# Minibinder variants against a molybdopterin converting factor subunit

The target is the molybdopterin converting factor small subunit from Marinicella.

Target sequence: MKITIEFYGKLKAEFSEHPIEWQSDAVTVNDIYHQLCKQHQKQPNTQVIKPIINDSFCDWQQVVNDGDVIGFFPPASGG

Starting binder sequence: MPPSEPEAEFLRLIDSALEVRSAEEYLEFVERHFAGEVELFQRILRKWKRENPEFREKVERLERFFRR

In silico complex, binder last:
Amino acid sequence: MKITIEFYGKLKAEFSEHPIEWQSDAVTVNDIYHQLCKQHQKQPNTQVIKPIINDSFCDWQQVVNDGDVIGFFPPASGG
Amino acid sequence: MPPSEPEAEFLRLIDSALEVRSAEEYLEFVERHFAGEVELFQRILRKWKRENPEFREKVERLERFFRR
């Protein structure tokens, strides 16, 4: 499947300033995130990062389909 | 029906955003509270309005600050 990845806020500097086209046979948002962390040599942090699918917050087990837009939103500062 | 925790957090943010009185205050609010992601904030609000008619009036009050 082919999807679009968007990183928001401070995650842009850690991953990508621009949307990424991503091809994968991954099933869930969690699987996609771990693939991206491995590519960028980052430790996963699912406890504080919030996933987004097609402009809605979702859980990490959300199933991903071809053409979906997956986003990762940073934790609130000062928390 | 209770919202999920990320949704509850976002709803509290909407309520806070309604205190904004100008376009400048709106941009400062999004910078401070939503990582400066103005376009994402607007897209999420529009989708939220479509899916949750009970919040339509709240979202429409914020839409006066959206850019075209």

All structures and binding outcomes here are computational estimates, and none has been measured.

## 1. S4→T, D15→N, K47→R

Binder S4 and D15 have no steady target contact. K47, on the binder's third helix, lies against target D55 and S56 and hydrogen-bonds to S56 and the N54 backbone. The variant is a predicted loss against the starting design, which remains the running best. R47 keeps the backbone bond but gives up the S56 bond and D55 contact, though either distant mutation could also be responsible.

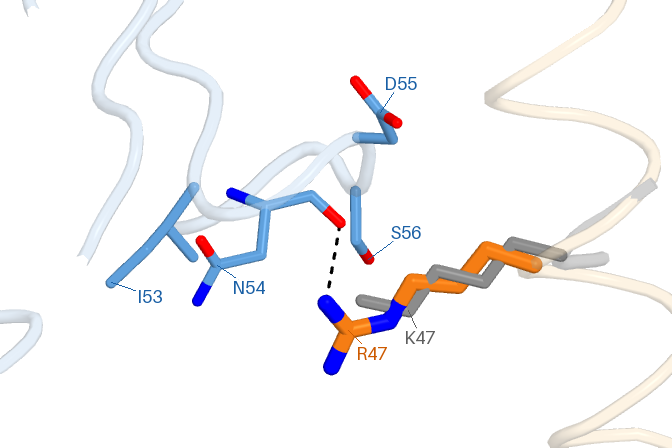
K47→R beside target I53, N54, D55 and S56, with the old side chain gray, the new one orange and target residues blue. Each close-up shows one of several predicted models, with close polar atoms joined by dashes; the text follows the consensus of the predictions, so the two can differ.

## 2. A35→G, E51→D

Binder A35, in a loop, rests on target F73, while E51 grazes target S56. The modelled interaction gets weaker. Both shortened residues lose contact, and K47 loses its bond to target N54, although L40 now reaches target I52. Glycine may cost both packing and loop rigidity, but its effect is not isolated.

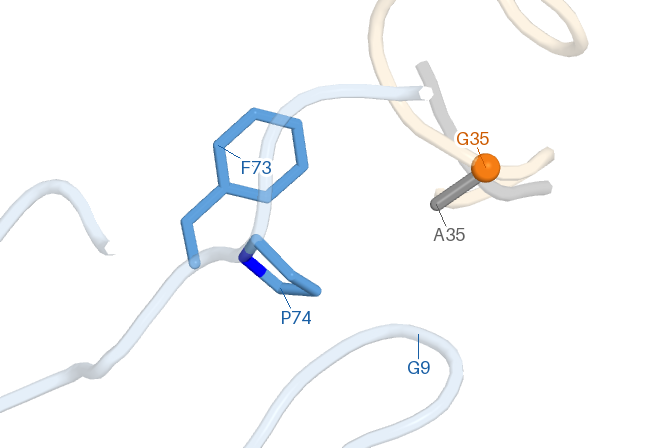
A35→G with target G9, F73 and P74.

## 3. F34→N, R43→E, K47→L

Binder F34, on the second helix, sits against target F57 and F73. R43 forms salt bridges with target E6 and D55, and K47 bonds to the target's N54–S56 loop. The calculation strongly disfavors this variant and cannot place it reliably. Plausibly, E43 repels the two acids, leucine cannot replace lysine's hydrogen bonds, and asparagine covers the aromatic rings poorly.

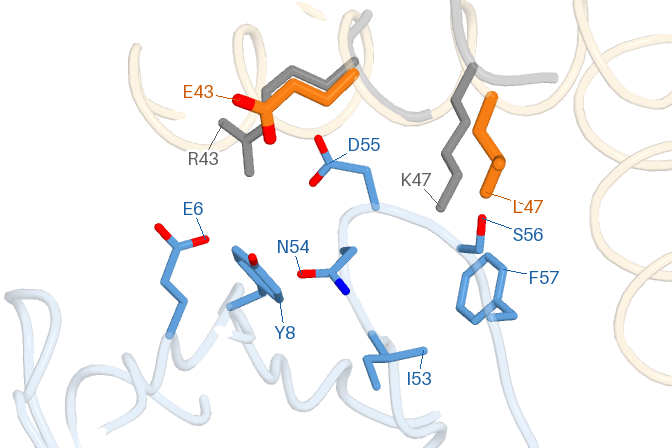
K47→L and R43→E, overlaid on the earlier pose, with target E6, Y8 and I53 through F57.

## 4. F34→Q, E37→F, R43→N

Binder loop residue E37 touches target Y8, hydrogen-bonds to the G9 backbone and pairs with K12. F34 covers the target's two phenylalanines, and R43 bridges its two acids. A large predicted loss follows, with no dependable bound structure. The likely cost is removing both charged anchors while making a nonpolar contact polar.

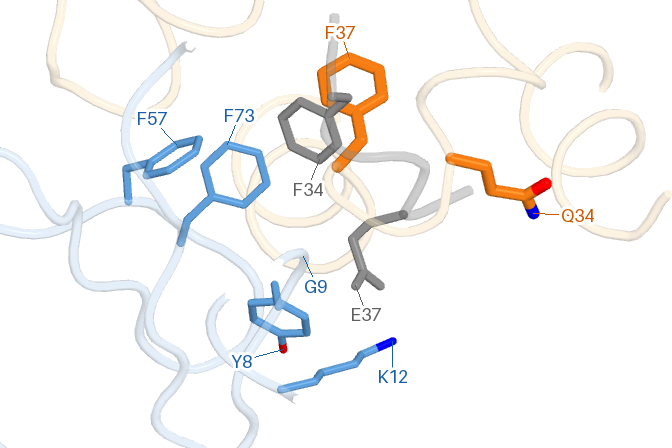
E37→F and F34→Q, overlaid on the earlier pose, with target Y8, G9, K12, F57 and F73.

## 5. F34→D, A35→L, K47→E

Binder F34 and A35 share target F73, and K47 lies along target D55 and S56. The modelled interaction is much weaker, and the binder's placement becomes uncertain. D34 would bring a charge against aromatic rings and E47 an acid beside an acid, so the bulkier L35 cannot be judged separately.

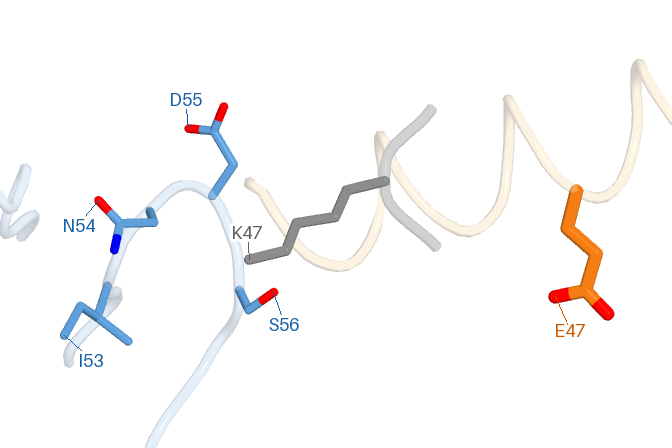
K47→E, overlaid on the earlier pose, with target I53 through S56.

## 6. A35→N, I44→L

Binder A35 touches target F73, and I44, on the third helix, meets target D55 and F57. Predicted binding is essentially unchanged, so the running best stays. L44 preserves isoleucine's contacts, and N35 adds a hydrogen bond to the target P74 backbone. Binder P6 also reaches target C58 and D59, and E37 reaches F73. Both mutations appear tolerated, but the extra contacts bring no evident benefit.

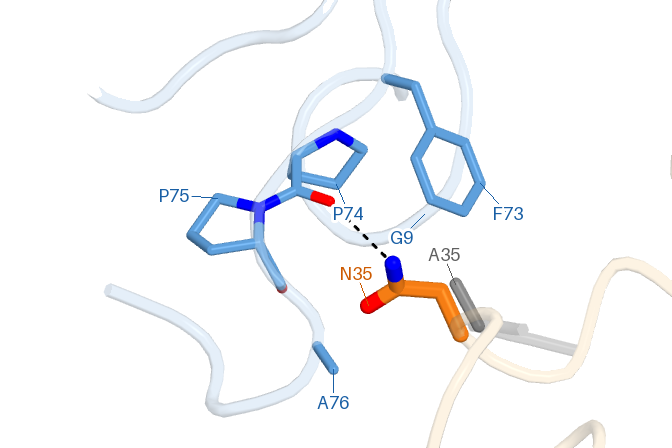
A35→N with target G9 and F73 through A76.

## 7. E9→Q, E37→N, K47→E

Binder E9 brushes target K50, E37 pairs with target K12, and K47 bonds to target N54 and S56. This combination is heavily disfavored, leaving no trustworthy pose. Each mutation works against charge complementarity, a likely explanation: two acids near target lysines are neutralized, and a new one faces target D55.

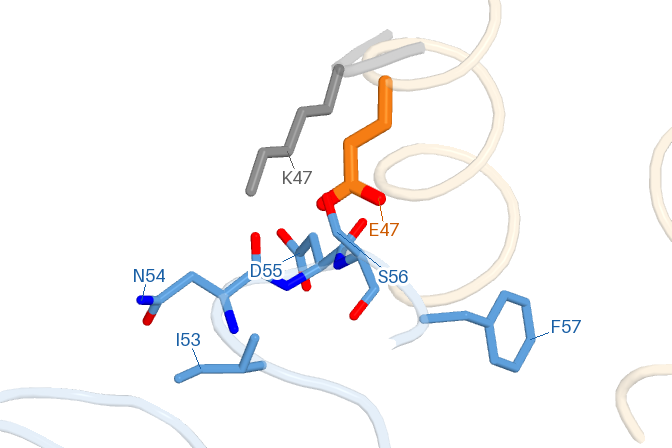
K47→E, overlaid on the earlier pose, with target I53 through F57.

## 8. L40→F, K47→S

Binder L40, on the third helix, nestles against target Y8 and F73, while K47 reaches the target's N54–S56 loop. The result is a large predicted loss without a well-defined complex. Phenylalanine may crowd the space that leucine fills, and serine is probably too short for lysine's hydrogen bonds.

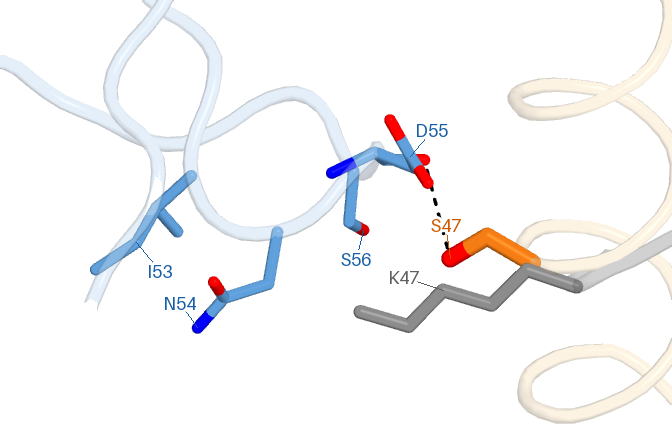
K47→S with target I53 through S56.

## 9. E9→I, F10→Y, F34→R

On the binder's first helix, E9 lightly contacts target K50 and F10 leans on target F57, which F34 also touches along with F73. The modelled interaction weakens sharply, and no reliable pose emerges. A hydroxyl and a charge may be unwelcome on this aromatic patch, though losing E9 could contribute.

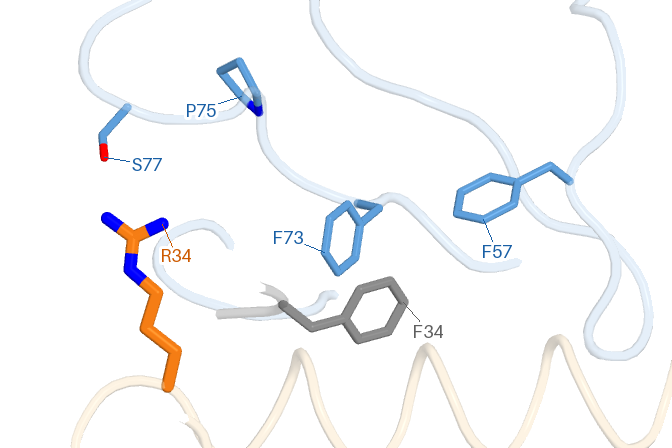
F34→R, overlaid on the earlier pose, with target F57, F73, P75 and S77.

## 10. F34→M, A35→N, I44→L

Binder F34 contacts target F57 and F73, A35 contacts F73, and I44 contacts D55 and F57. The calculation favors this variant, and it becomes the running best. M34 keeps only the F73 contact, N35 bonds to the target P74 and P75 backbones, and L44 retains isoleucine's partners. Binder P6 gains target C58, L40 gains I52, and R43 gains a hydrogen bond to Y8.

Only M34 separates this from variant 6, so methionine makes the difference in this background. Its flexible, nonpolar chain may let neighboring residues settle closer.

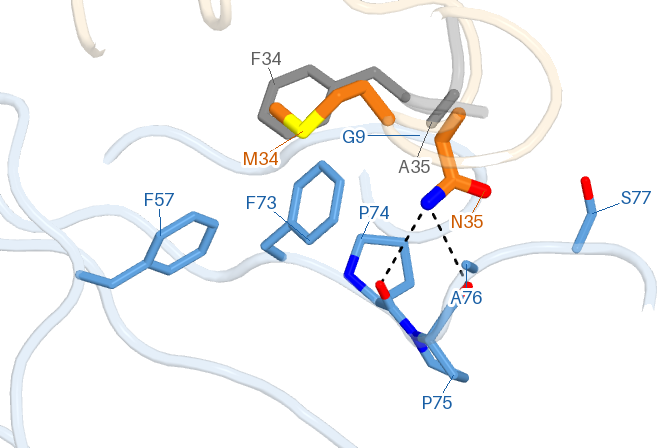
A35→N and F34→M with target G9, F57 and F73 through S77.

## 11. E19→R, F55→Q

Binder E19, on the first helix, and binder F55, in a loop, make no lasting target contact. The pair gives a predicted gain and is carried into the running best. Neither new residue engages the target, so contacts do not explain the result.

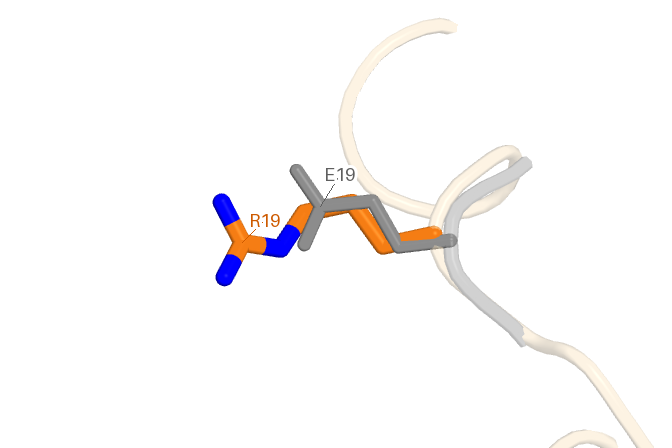
E19→R, with no target residue near enough to draw.

## 12. N35→Y, E37→I

Binder N35 touches target F73 and bonds to the P74 and P75 backbones, while E37 engages target Y8, G9 and K12. The modelled interaction becomes far weaker, with no credible placement. Isoleucine can supply neither glutamate's salt bridge nor its hydrogen bond, and tyrosine may be too bulky here.

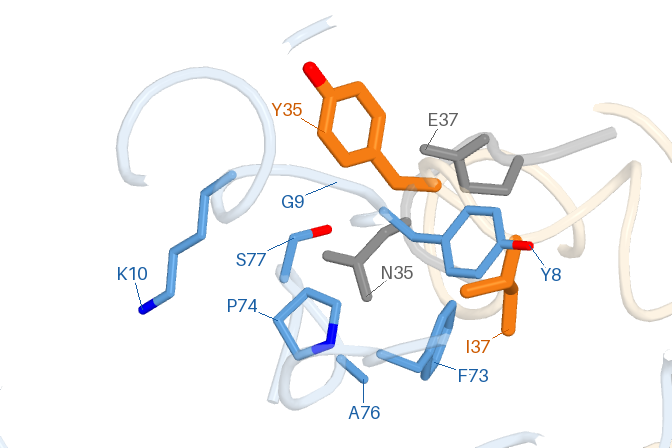
N35→Y and E37→I, overlaid on the earlier pose, with target Y8, G9, K10, F73, P74, A76 and S77.

## 13. L40→H, R43→E

Binder L40 sits among target Y8, I52 and F73, and R43 bonds to target E6, Y8 and D55. The predicted loss is large, and the binding geometry is unresolved. Histidine would put polar atoms into a hydrophobic site, while E43, as in variant 3, probably turns attraction into repulsion.

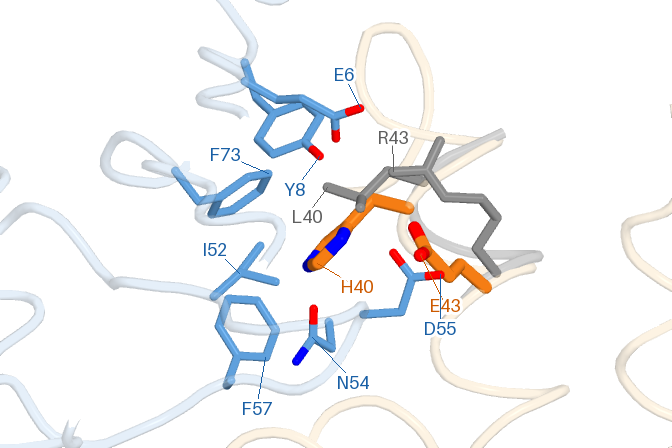
R43→E and L40→H, overlaid on the earlier pose, with target E6, Y8, I52, N54, D55, F57 and F73.

## 14. N35→S, E37→I

Binder N35 bonds to the backbone just beyond target F73, and E37 holds target G9 and K12. The calculation strongly disfavors the pair and again finds no convincing pose. With both a small and a large residue at 35 faring badly alongside I37, losing glutamate is the likelier cause, though it is never tested alone.

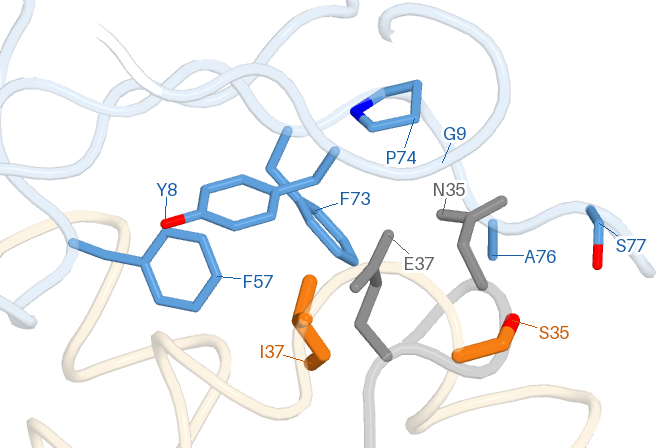
N35→S and E37→I, overlaid on the earlier pose, with target Y8, G9, F57, F73, P74, A76 and S77.

## 15. M1→Q, L27→R, E57→R

Binder M1 at the terminus, L27 on the second helix and E57 on the fourth all lack steady target contacts. The modelled interaction gets stronger, and all three mutations join the running best. The replacements also stay clear of the target. As in variant 11, the binder becomes more positive and less hydrophobic, which might matter, but the contacts offer no explanation.

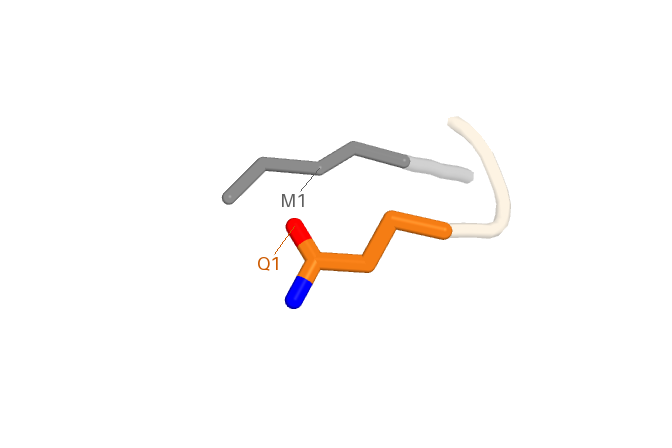
M1→Q, with no target residue near enough to draw.

## 16. F10→W, R32→V, K47→H

Binder F10 rests on target F57, R32 skims target A76, and K47 lies along target N54–S56 with its hydrogen bonds intact. A large predicted loss results. W10 and V32 keep their predecessors' contacts, whereas H47 touches only D55 and makes no hydrogen bonds. Histidine's shorter reach and weaker charge are the likeliest cause, although the other mutations may contribute.

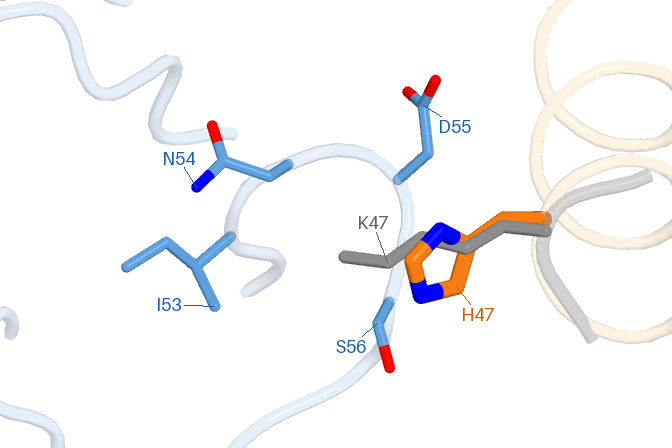
K47→H with target I53 through S56.

## 17. E7→Q, K47→R

Binder E7 has no regular target partner, while K47 bonds to target S56 and the N54 backbone. The calculation shows no clear preference, and the running best stands. Q7 stays off the interface. R47 loses S56 but retains the N54 bond and D55 contact, suggesting that a long cation preserves what matters most.

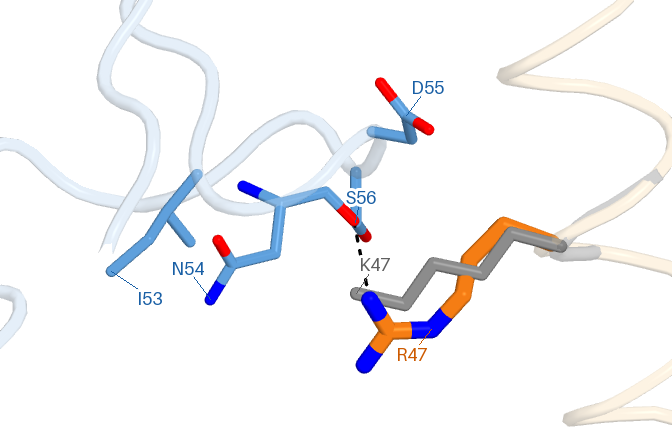
K47→R with target I53 through S56.

## 18. S16→L, K47→R, R68→Q

Binder S16 and R68 make no steady target contact, and K47 engages target N54, D55 and S56. Predicted binding stays level, so nothing is carried forward. L16 and Q68 find no partner, and R47 behaves as in variant 17. The loss in variant 1 may therefore reflect its other mutations or the earlier background.

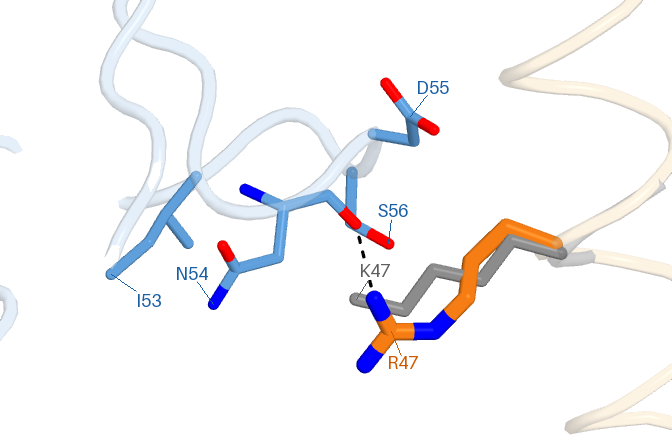
K47→R alongside target I53, N54, D55 and S56.

## The overall best and what the target wants

Variant 15 is the overall best, with a confidently modelled interface and a large predicted gain over the start. It carries F34→M, A35→N and I44→L at the interface, plus M1→Q, E19→R, L27→R, F55→Q and E57→R away from it.

Final sequence: QPPSEPEAEFLRLIDSALRVRSAEEYREFVERHMNGEVELFQRLLRKWKRENPEQRRKVERLERFFRR

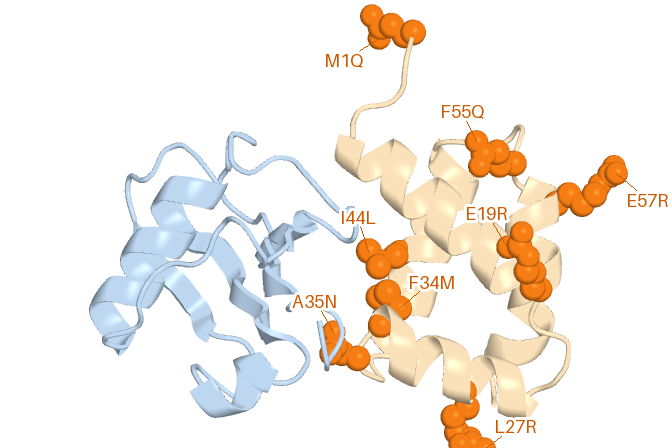
The whole final complex, with the target pale blue, the binder pale orange and side chains that differ from the start as orange spheres.

The predictions favor nonpolar cover for the target's Y8, I52, F57 and F73, supplied by binder P6, F10, M34, L40 and L44. Methionine is preferred to phenylalanine at 34 when N35 and L44 are present. N35 suits the edge of this patch, touching target F73 and bonding to the P74 backbone.

Around that patch, they favor matched charges: binder E37 for target K12 and the G9 backbone, R43 for target E6, D55 and Y8, and lysine or arginine at 47 for the N54 backbone beside D55. Binder E9 also pairs with target K50 in the final model.

The calculation disfavors variants with polar or charged residues at 34, rings at 40, no glutamate at 37, no arginine at 43, or a short, neutral or acidic residue at 47. These mutations always come in combinations, so each individual warning remains an inference.